The starting design was a helical minibinder of 78 residues that lay with its second and third helices against the target, a PEP-utilizing family enzyme from Actinomycetes (possibly a single domain of it). All structures and binding effects were predicted computationally, and none was measured.

Target sequence: MPDKPIATGVACSKGIATGPVRLVRGVADFAAVRPGDVIVCRTTDPSWTVLFGLAAAVVTETGGILCHAAIVAREYGIPAVVAAEGAMAALENHRTVSVDGTRGRVYAALGFDGKA

Starting binder sequence: SLMKELQDEIDEMVEEVEALPGMAPLTVRIMRRVRRAFRYFRAMLQDDDDSEPFKALRKAIKNLLRDTRREVREIRAQ

Structure prediction before any mutation:
Amino acid sequence: MPDKPIATGVACSKGIATGPVRLVRGVADFAAVRPGDVIVCRTTDPSWTVLFGLAAAVVTETGGILCHAAIVAREYGIPAVVAAEGAMAALENHRTVSVDGTRGRVYAALGFDGKA
Amino acid sequence: SLMKELQDEIDEMVEEVEALPGMAPLTVRIMRRVRRAFRYFRAMLQDDDDSEPFKALRKAIKNLLRDTRREVREIRAQ
Repeated sequence: MPDKPIATGVACSKGIATGPVRLVRGVADFAAVRPGDVIVCRTTDPSWTVLFGLAAAVVTETGGILCHAAIVAREYGIPAVVAAEGAMAALENHRTVSVDGTRGRVYAALGFDGKA
Repeated sequence: SLMKELQDEIDEMVEEVEALPGMAPLTVRIMRRVRRAFRYFRAMLQDDDDSEPFKALRKAIKNLLRDTRREVREIRAQ
């Protein structure tokens, strides 16, 4: 429904999911992740794979269709957008977003933007 | 090992939610993903309970298990 995505990147794992934005900068943020969060991070490493299993969707700033995050997201069947330059800054002020992993786009969830 | 014990808890919860007709489909899907994801994680870290990523993740997984157990209890109380 939204006309304009708030972030765009490479479509790497199909599907659409909506959830609270969870910025993850490193392992110190892992304990704050809740089931159904949309994980937003700059990059990942293999130790982050369980974290993706908790997520409704994943958005990364770096990577490509064959990067580790993309491969893991496809294996787990969760929507994902990678190579979304600037996504952490773009999404940090949104409580809830919808990730369209089929089209490589992230949208603000209706009625949640600006409510803090 | 703590990872093995946590895997056992996850596996048991997946069996329980799969057997209960009133469970939210999203909860079942998340539990299945977490079971599979944690198996990969354990293989990568060779069940090293002292790893910083495991210590960080354990709390989030325990929250998931607690919330899922509560959901199961509510459905069974019908």

Along helix 2 of the binder, I30 rested on target P35, while R33 lay against target G53 and hydrogen-bonded to the backbone of Y76. Binder A37 met target V50 and Y76, binder F41 covered target S47 and V50, and binder M44 reached target P46. From helix 3, E52 and P53 touched target V27, with P53 also meeting S47. Binder A56 sat on target F30 and shared a backbone hydrogen bond with A31, and binder L57 nestled among target F30, V50 and L51. Binder R66 lay near another positive charge, target R34.

Each step introduced one binder mutation into the reference, meaning the best design up to that point.

In the first step, A60W was predicted to make the binder bind far less strongly. The helix 3 alanine had only grazed target F30, A31, V33 and L54, and the tryptophan variant could not be placed reliably. The rigid indole was probably too large for this nonpolar recess.

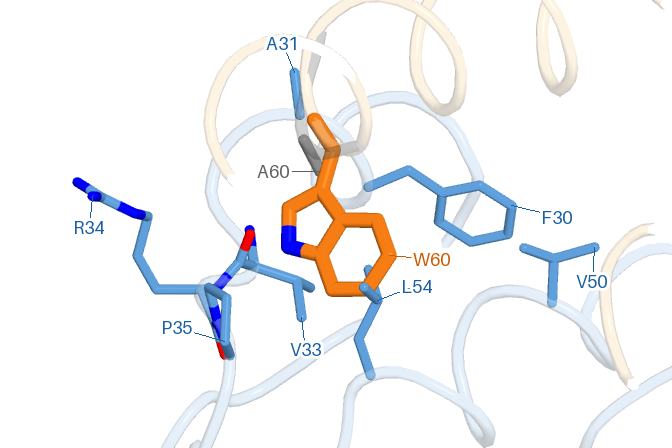
A60W overlaid on the earlier design's pose near target F30, A31, V33 and L54, with the old side chain in gray, the new one in orange and target residues in blue. In every panel, a dashed line is a polar contact in that particular model; only those that persist from model to model count as bonds in the text.

The I30R variant was expected to bind about as tightly as the reference and was not retained. Arginine leaned on target P35 as isoleucine had, suggesting that its aliphatic stem could supply the same packing on helix 2. Elsewhere, binder P53 lost touch with target V27.

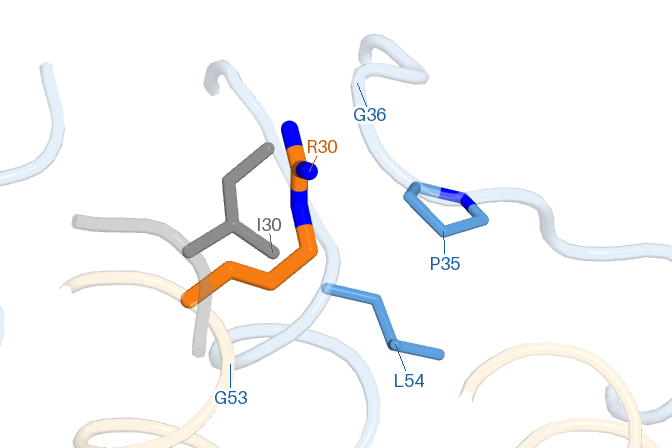
I30R beside target P35, G53 and L54.

With R33S in place, the modelled binding was weaker than that of the reference. Arginine had reached from helix 2 to target G53 and the Y76 backbone, whereas the serine variant had no well-defined binding position. Serine was presumably too short to span that gap.

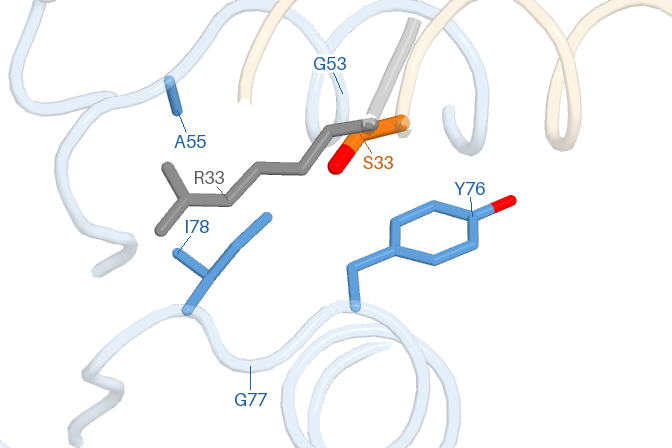
R33S with target G53, Y76 and I78.

Introducing F41V was predicted to strengthen binding greatly, and the variant became the reference. Phenylalanine had covered target S47 and V50, and valine kept only S47. However, binder V34 and I61 now reached target V50 and binder A37 met target T49, although binder P53 left target V27. Removing the bulky ring from helix 2 may have let both helices settle more closely around V50.

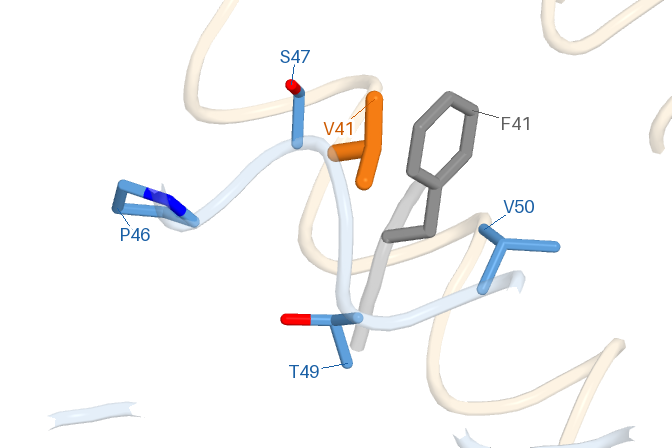
F41V facing target P46, S47, T49 and V50.

Compared with this reference, the A60E variant was expected to bind much more weakly. Alanine had made glancing contact with target F30, A31 and L51, and no dependable arrangement emerged with glutamate. Burying a carboxylate among these nonpolar groups would likely strip it of water without offering a compensating partner.

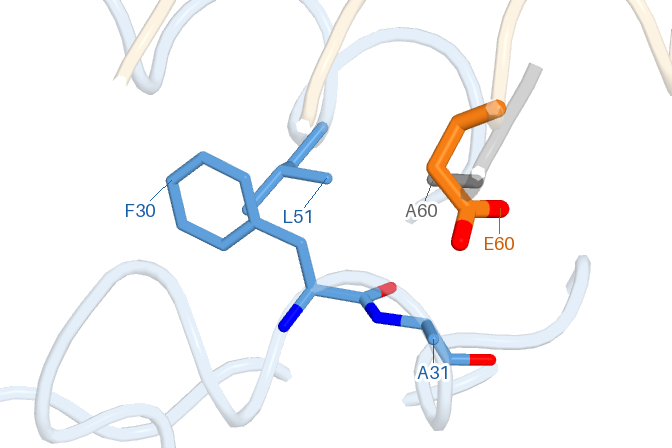
A60E near target F30, A31 and L51.

With A37S, the binder was predicted to engage the target about as well as the reference, which kept its alanine. That helix 2 residue had touched target T49 and V50, while serine retained only V50. Serine appeared small enough to fit, but its hydroxyl brought no evident benefit.

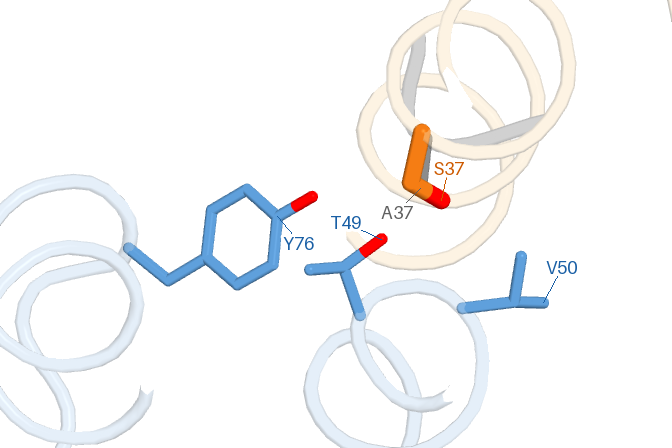
A37S with target T49, V50 and Y76.

The Y40F mutation left the computed binding strength essentially unchanged and was not carried forward. Either ring on helix 2 lay against target P46. Aromatic faces pack well on proline, and the tyrosine hydroxyl seemed dispensable.

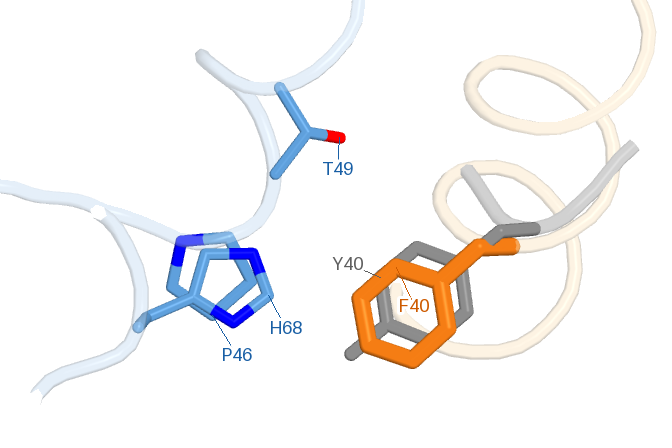
Y40F beside target P46, T49 and H68.

For I30V, binding was expected to be about as tight as that of the reference, so isoleucine stayed. Valine preserved the contacts with target P35 and L54, indicating that a branched side chain one carbon smaller could serve this patch.

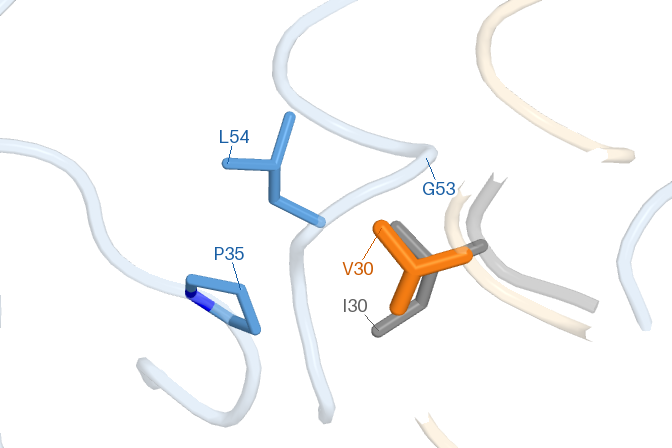
I30V near target P35, G53 and L54.

With R33W in place, predicted engagement of the target was far poorer. In the reference, arginine lay against target G53 and Y76 and hydrogen-bonded to the backbone of both. The tryptophan variant's position was uncertain, plausibly because a stiff indole could not reproduce the reach and hydrogen-bonding geometry of arginine.

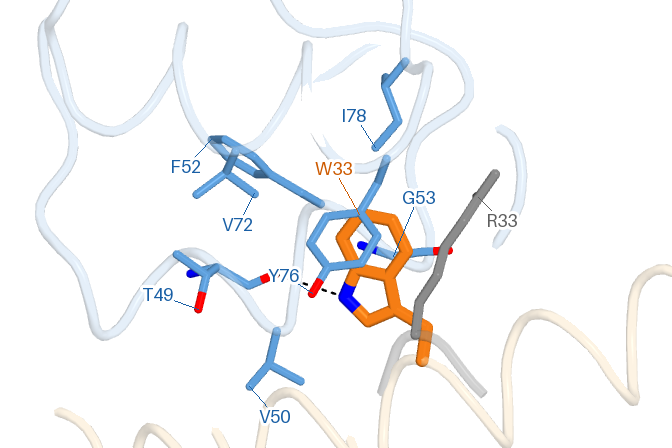
R33W among target F52, G53, V72 and Y76.

Mutating the same residue by R33F was predicted to weaken binding sharply. Phenylalanine fitted against target T49, F52, G53, V72 and Y76, but the hydrogen bonds from this position to the target backbone disappeared. Binder R36 gained a hydrogen bond to target Y76 and ceased packing against E75, and binder I30 parted from target P35. Broader nonpolar contact apparently could not replace the polar anchoring by arginine.

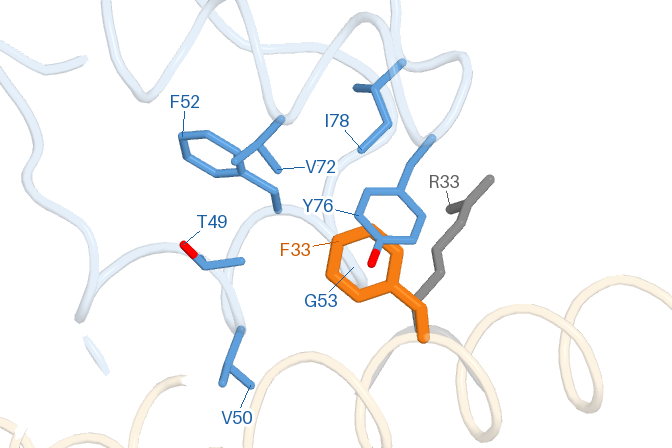
R33F among target T49, F52, G53, V72 and Y76.

The M44L variant was expected to hold the target about as tightly as the reference and was set aside. Leucine met target P46 and S47 from helix 2 just as methionine had, consistent with their similar size and hydrophobicity.

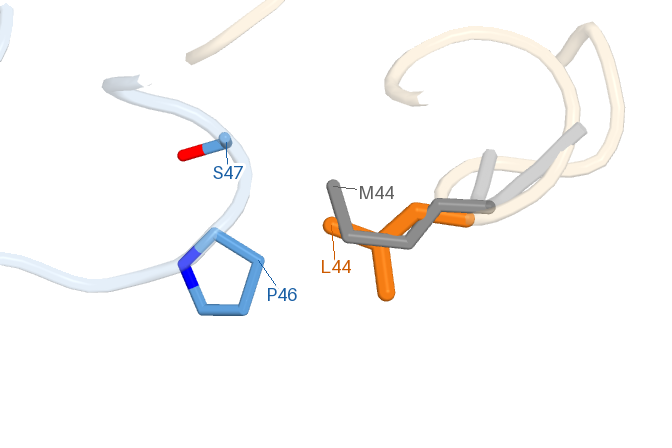
M44L beside target P46 and S47.

With R33L, the modelled binding fell far below that of the reference. No trustworthy placement was obtained, so the new contacts were unknown. A leucine side chain cannot donate the hydrogen bonds that arginine made to target G53 and Y76, which probably contributed to the loss.

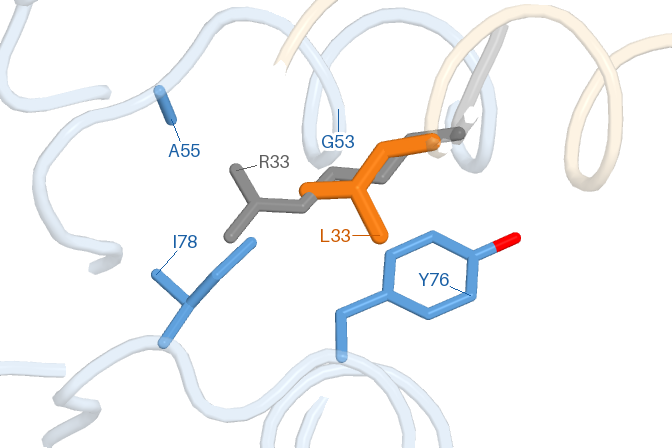
R33L with target G53, A55, Y76 and I78.

The A60L mutation was predicted to make the binder bind more strongly, and it joined F41V in the reference. Where alanine had merely brushed the surface, leucine pressed against target F30 and V33. Packing was lost between binder R36 and target E75, and between binder L57 and target L51. Leucine seemed to fill the recess without the bulk of tryptophan or the charge of glutamate.

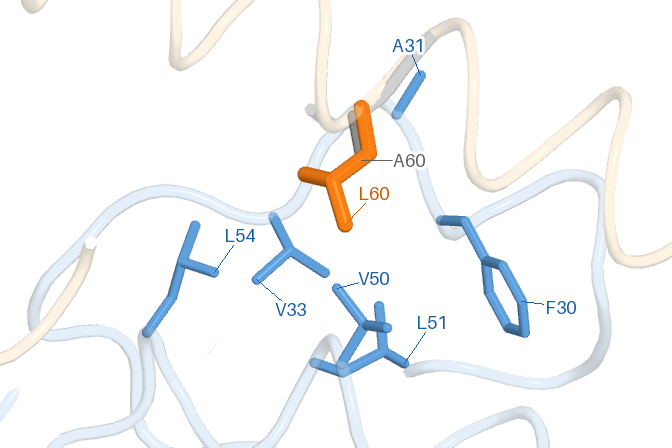
A60L near target F30, V33, L51 and L54.

Relative to the updated reference, the L57R variant was expected to bind far more weakly. Arginine kept the helix 3 leucine's contacts with target F30 and V50 and added hydrogen bonds to S47, including its backbone. Binder V41 lost target S47, while target R34 gained a salt bridge to binder D67 but also came near the like-charged binder R66. The cost of placing a charge in a hydrophobic patch likely outweighed the new polar bonds.

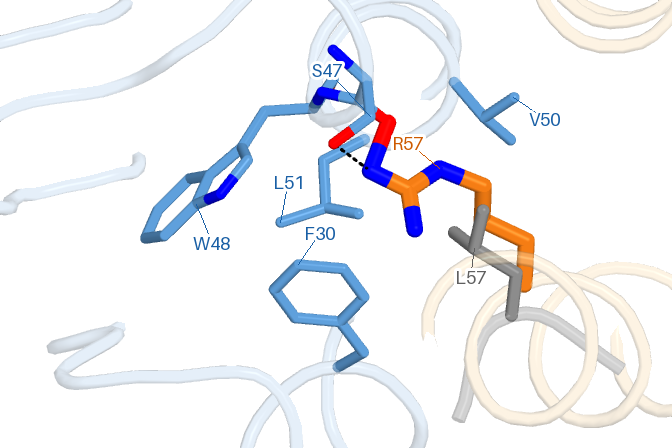
L57R among target F30, S47, V50 and L51.

With R36K in place, the target was predicted to be engaged about equally well, and arginine was kept. Both side chains formed a salt bridge from helix 2 to target E75, suggesting that the positive charge mattered more than the group carrying it.

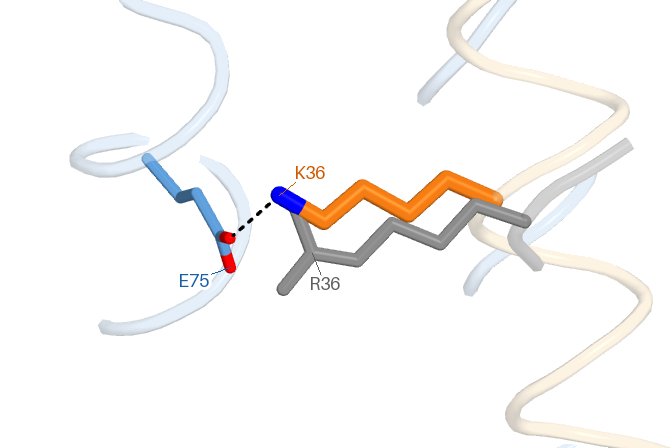
R36K opposite target E75.

Introducing A56Y made little difference to the computed binding, and the reference stood. Tyrosine maintained the contacts from helix 3 to target V27 and F30 and extended to A28. The site evidently had room for a ring, but the contacts did not explain why the added packing brought no gain.

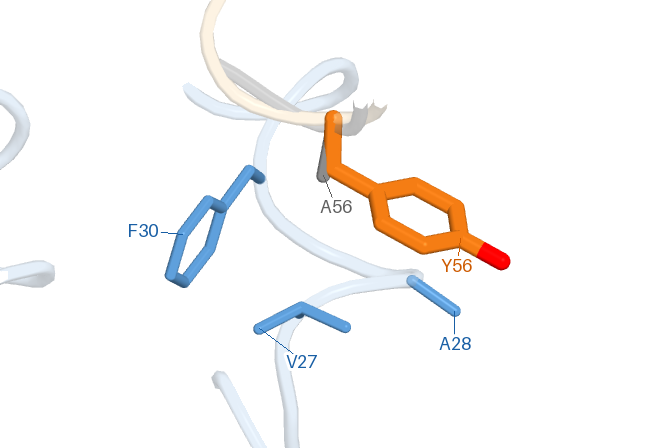
A56Y beside target V27, A28 and F30.

The A37V variant was expected to bind much less tightly than the reference. Valine touched target T49 and V50, as alanine had, and also Y76. Binder R36 regained packing with target E75, but binder I30 lost target L54. Since serine had been tolerated, the branched valine may have crowded a close approach between helix 2 and the target.

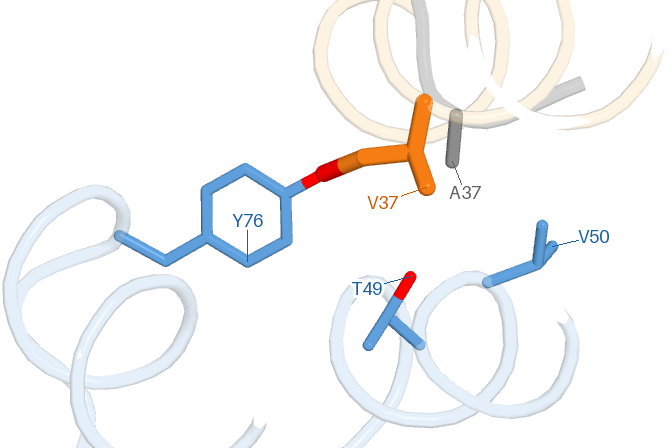
A37V facing target T49, V50 and Y76.

With Y40H, modelled engagement remained about level with the reference, and the mutation was not adopted. Tyrosine had rested on target P46 and H68, whereas histidine formed no persistent contact. Packing at this position therefore appeared to contribute little.

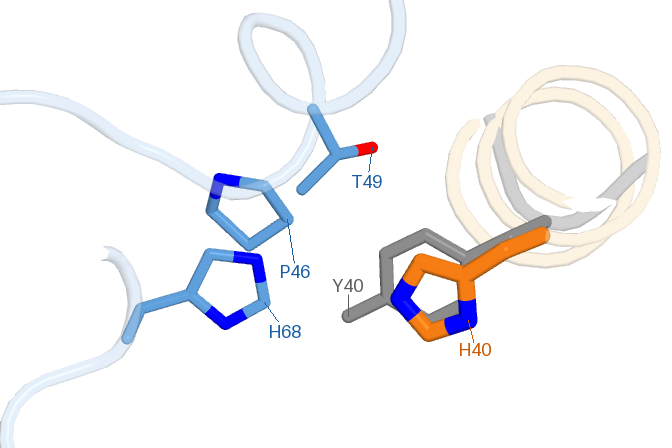
Y40H near target P46, T49 and H68.

The M44F mutation was predicted to strengthen binding and was taken into the reference. Phenylalanine contacted the same target residues as methionine, P46 and S47, and binder R36 again packed against target E75. Given that leucine had made no difference in an earlier reference, a flat aromatic face may have suited the proline better than an aliphatic chain did.

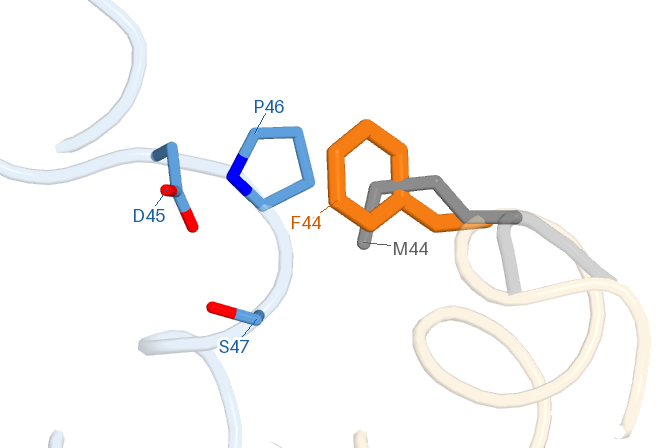
M44F beside target D45, P46 and S47.

The best design overall carried F41V, A60L and M44F. It was predicted to bind far better than the starting design, and its interface was modelled with confidence.

Final binder sequence: SLMKELQDEIDEMVEEVEALPGMAPLTVRIMRRVRRAFRYVRAFLQDDDDSEPFKALRKLIKNLLRDTRREVREIRAQ

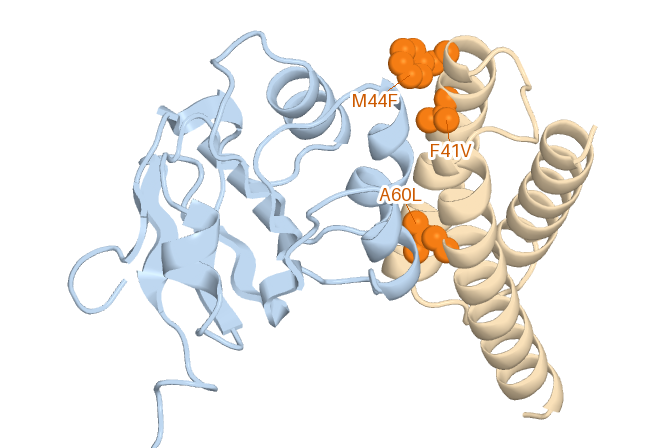
The final complex, with the target in pale blue, the binder in pale orange and the side chains changed by F41V, M44F and A60L as orange spheres.

Taken together, the predictions favored a binder that fitted closely over the nonpolar surface around target V50 and F30 and was anchored to the backbone near target Y76. Binder R33 provided that anchor, and serine, leucine, phenylalanine and tryptophan all lowered predicted binding there. Binder V34, A37, F38, L57 and I61 surrounded target V50, a fit best served by a very small residue at binder position 37, valine rather than phenylalanine at 41, and leucine rather than arginine at 57. A medium-sized hydrophobic side chain was preferred at binder position 60, which finally lay against target V33 and L51, and an aromatic one at 44, over target P46. Either arginine or lysine at binder position 36 could pair with target E75, and positions 30, 40 and 56 tolerated the substitutions tried. The changes to avoid, according to the predictions, were replacing R33, branching at 37, a large ring at 41 or 60, and charge at 57 or 60, even where such a change added contacts.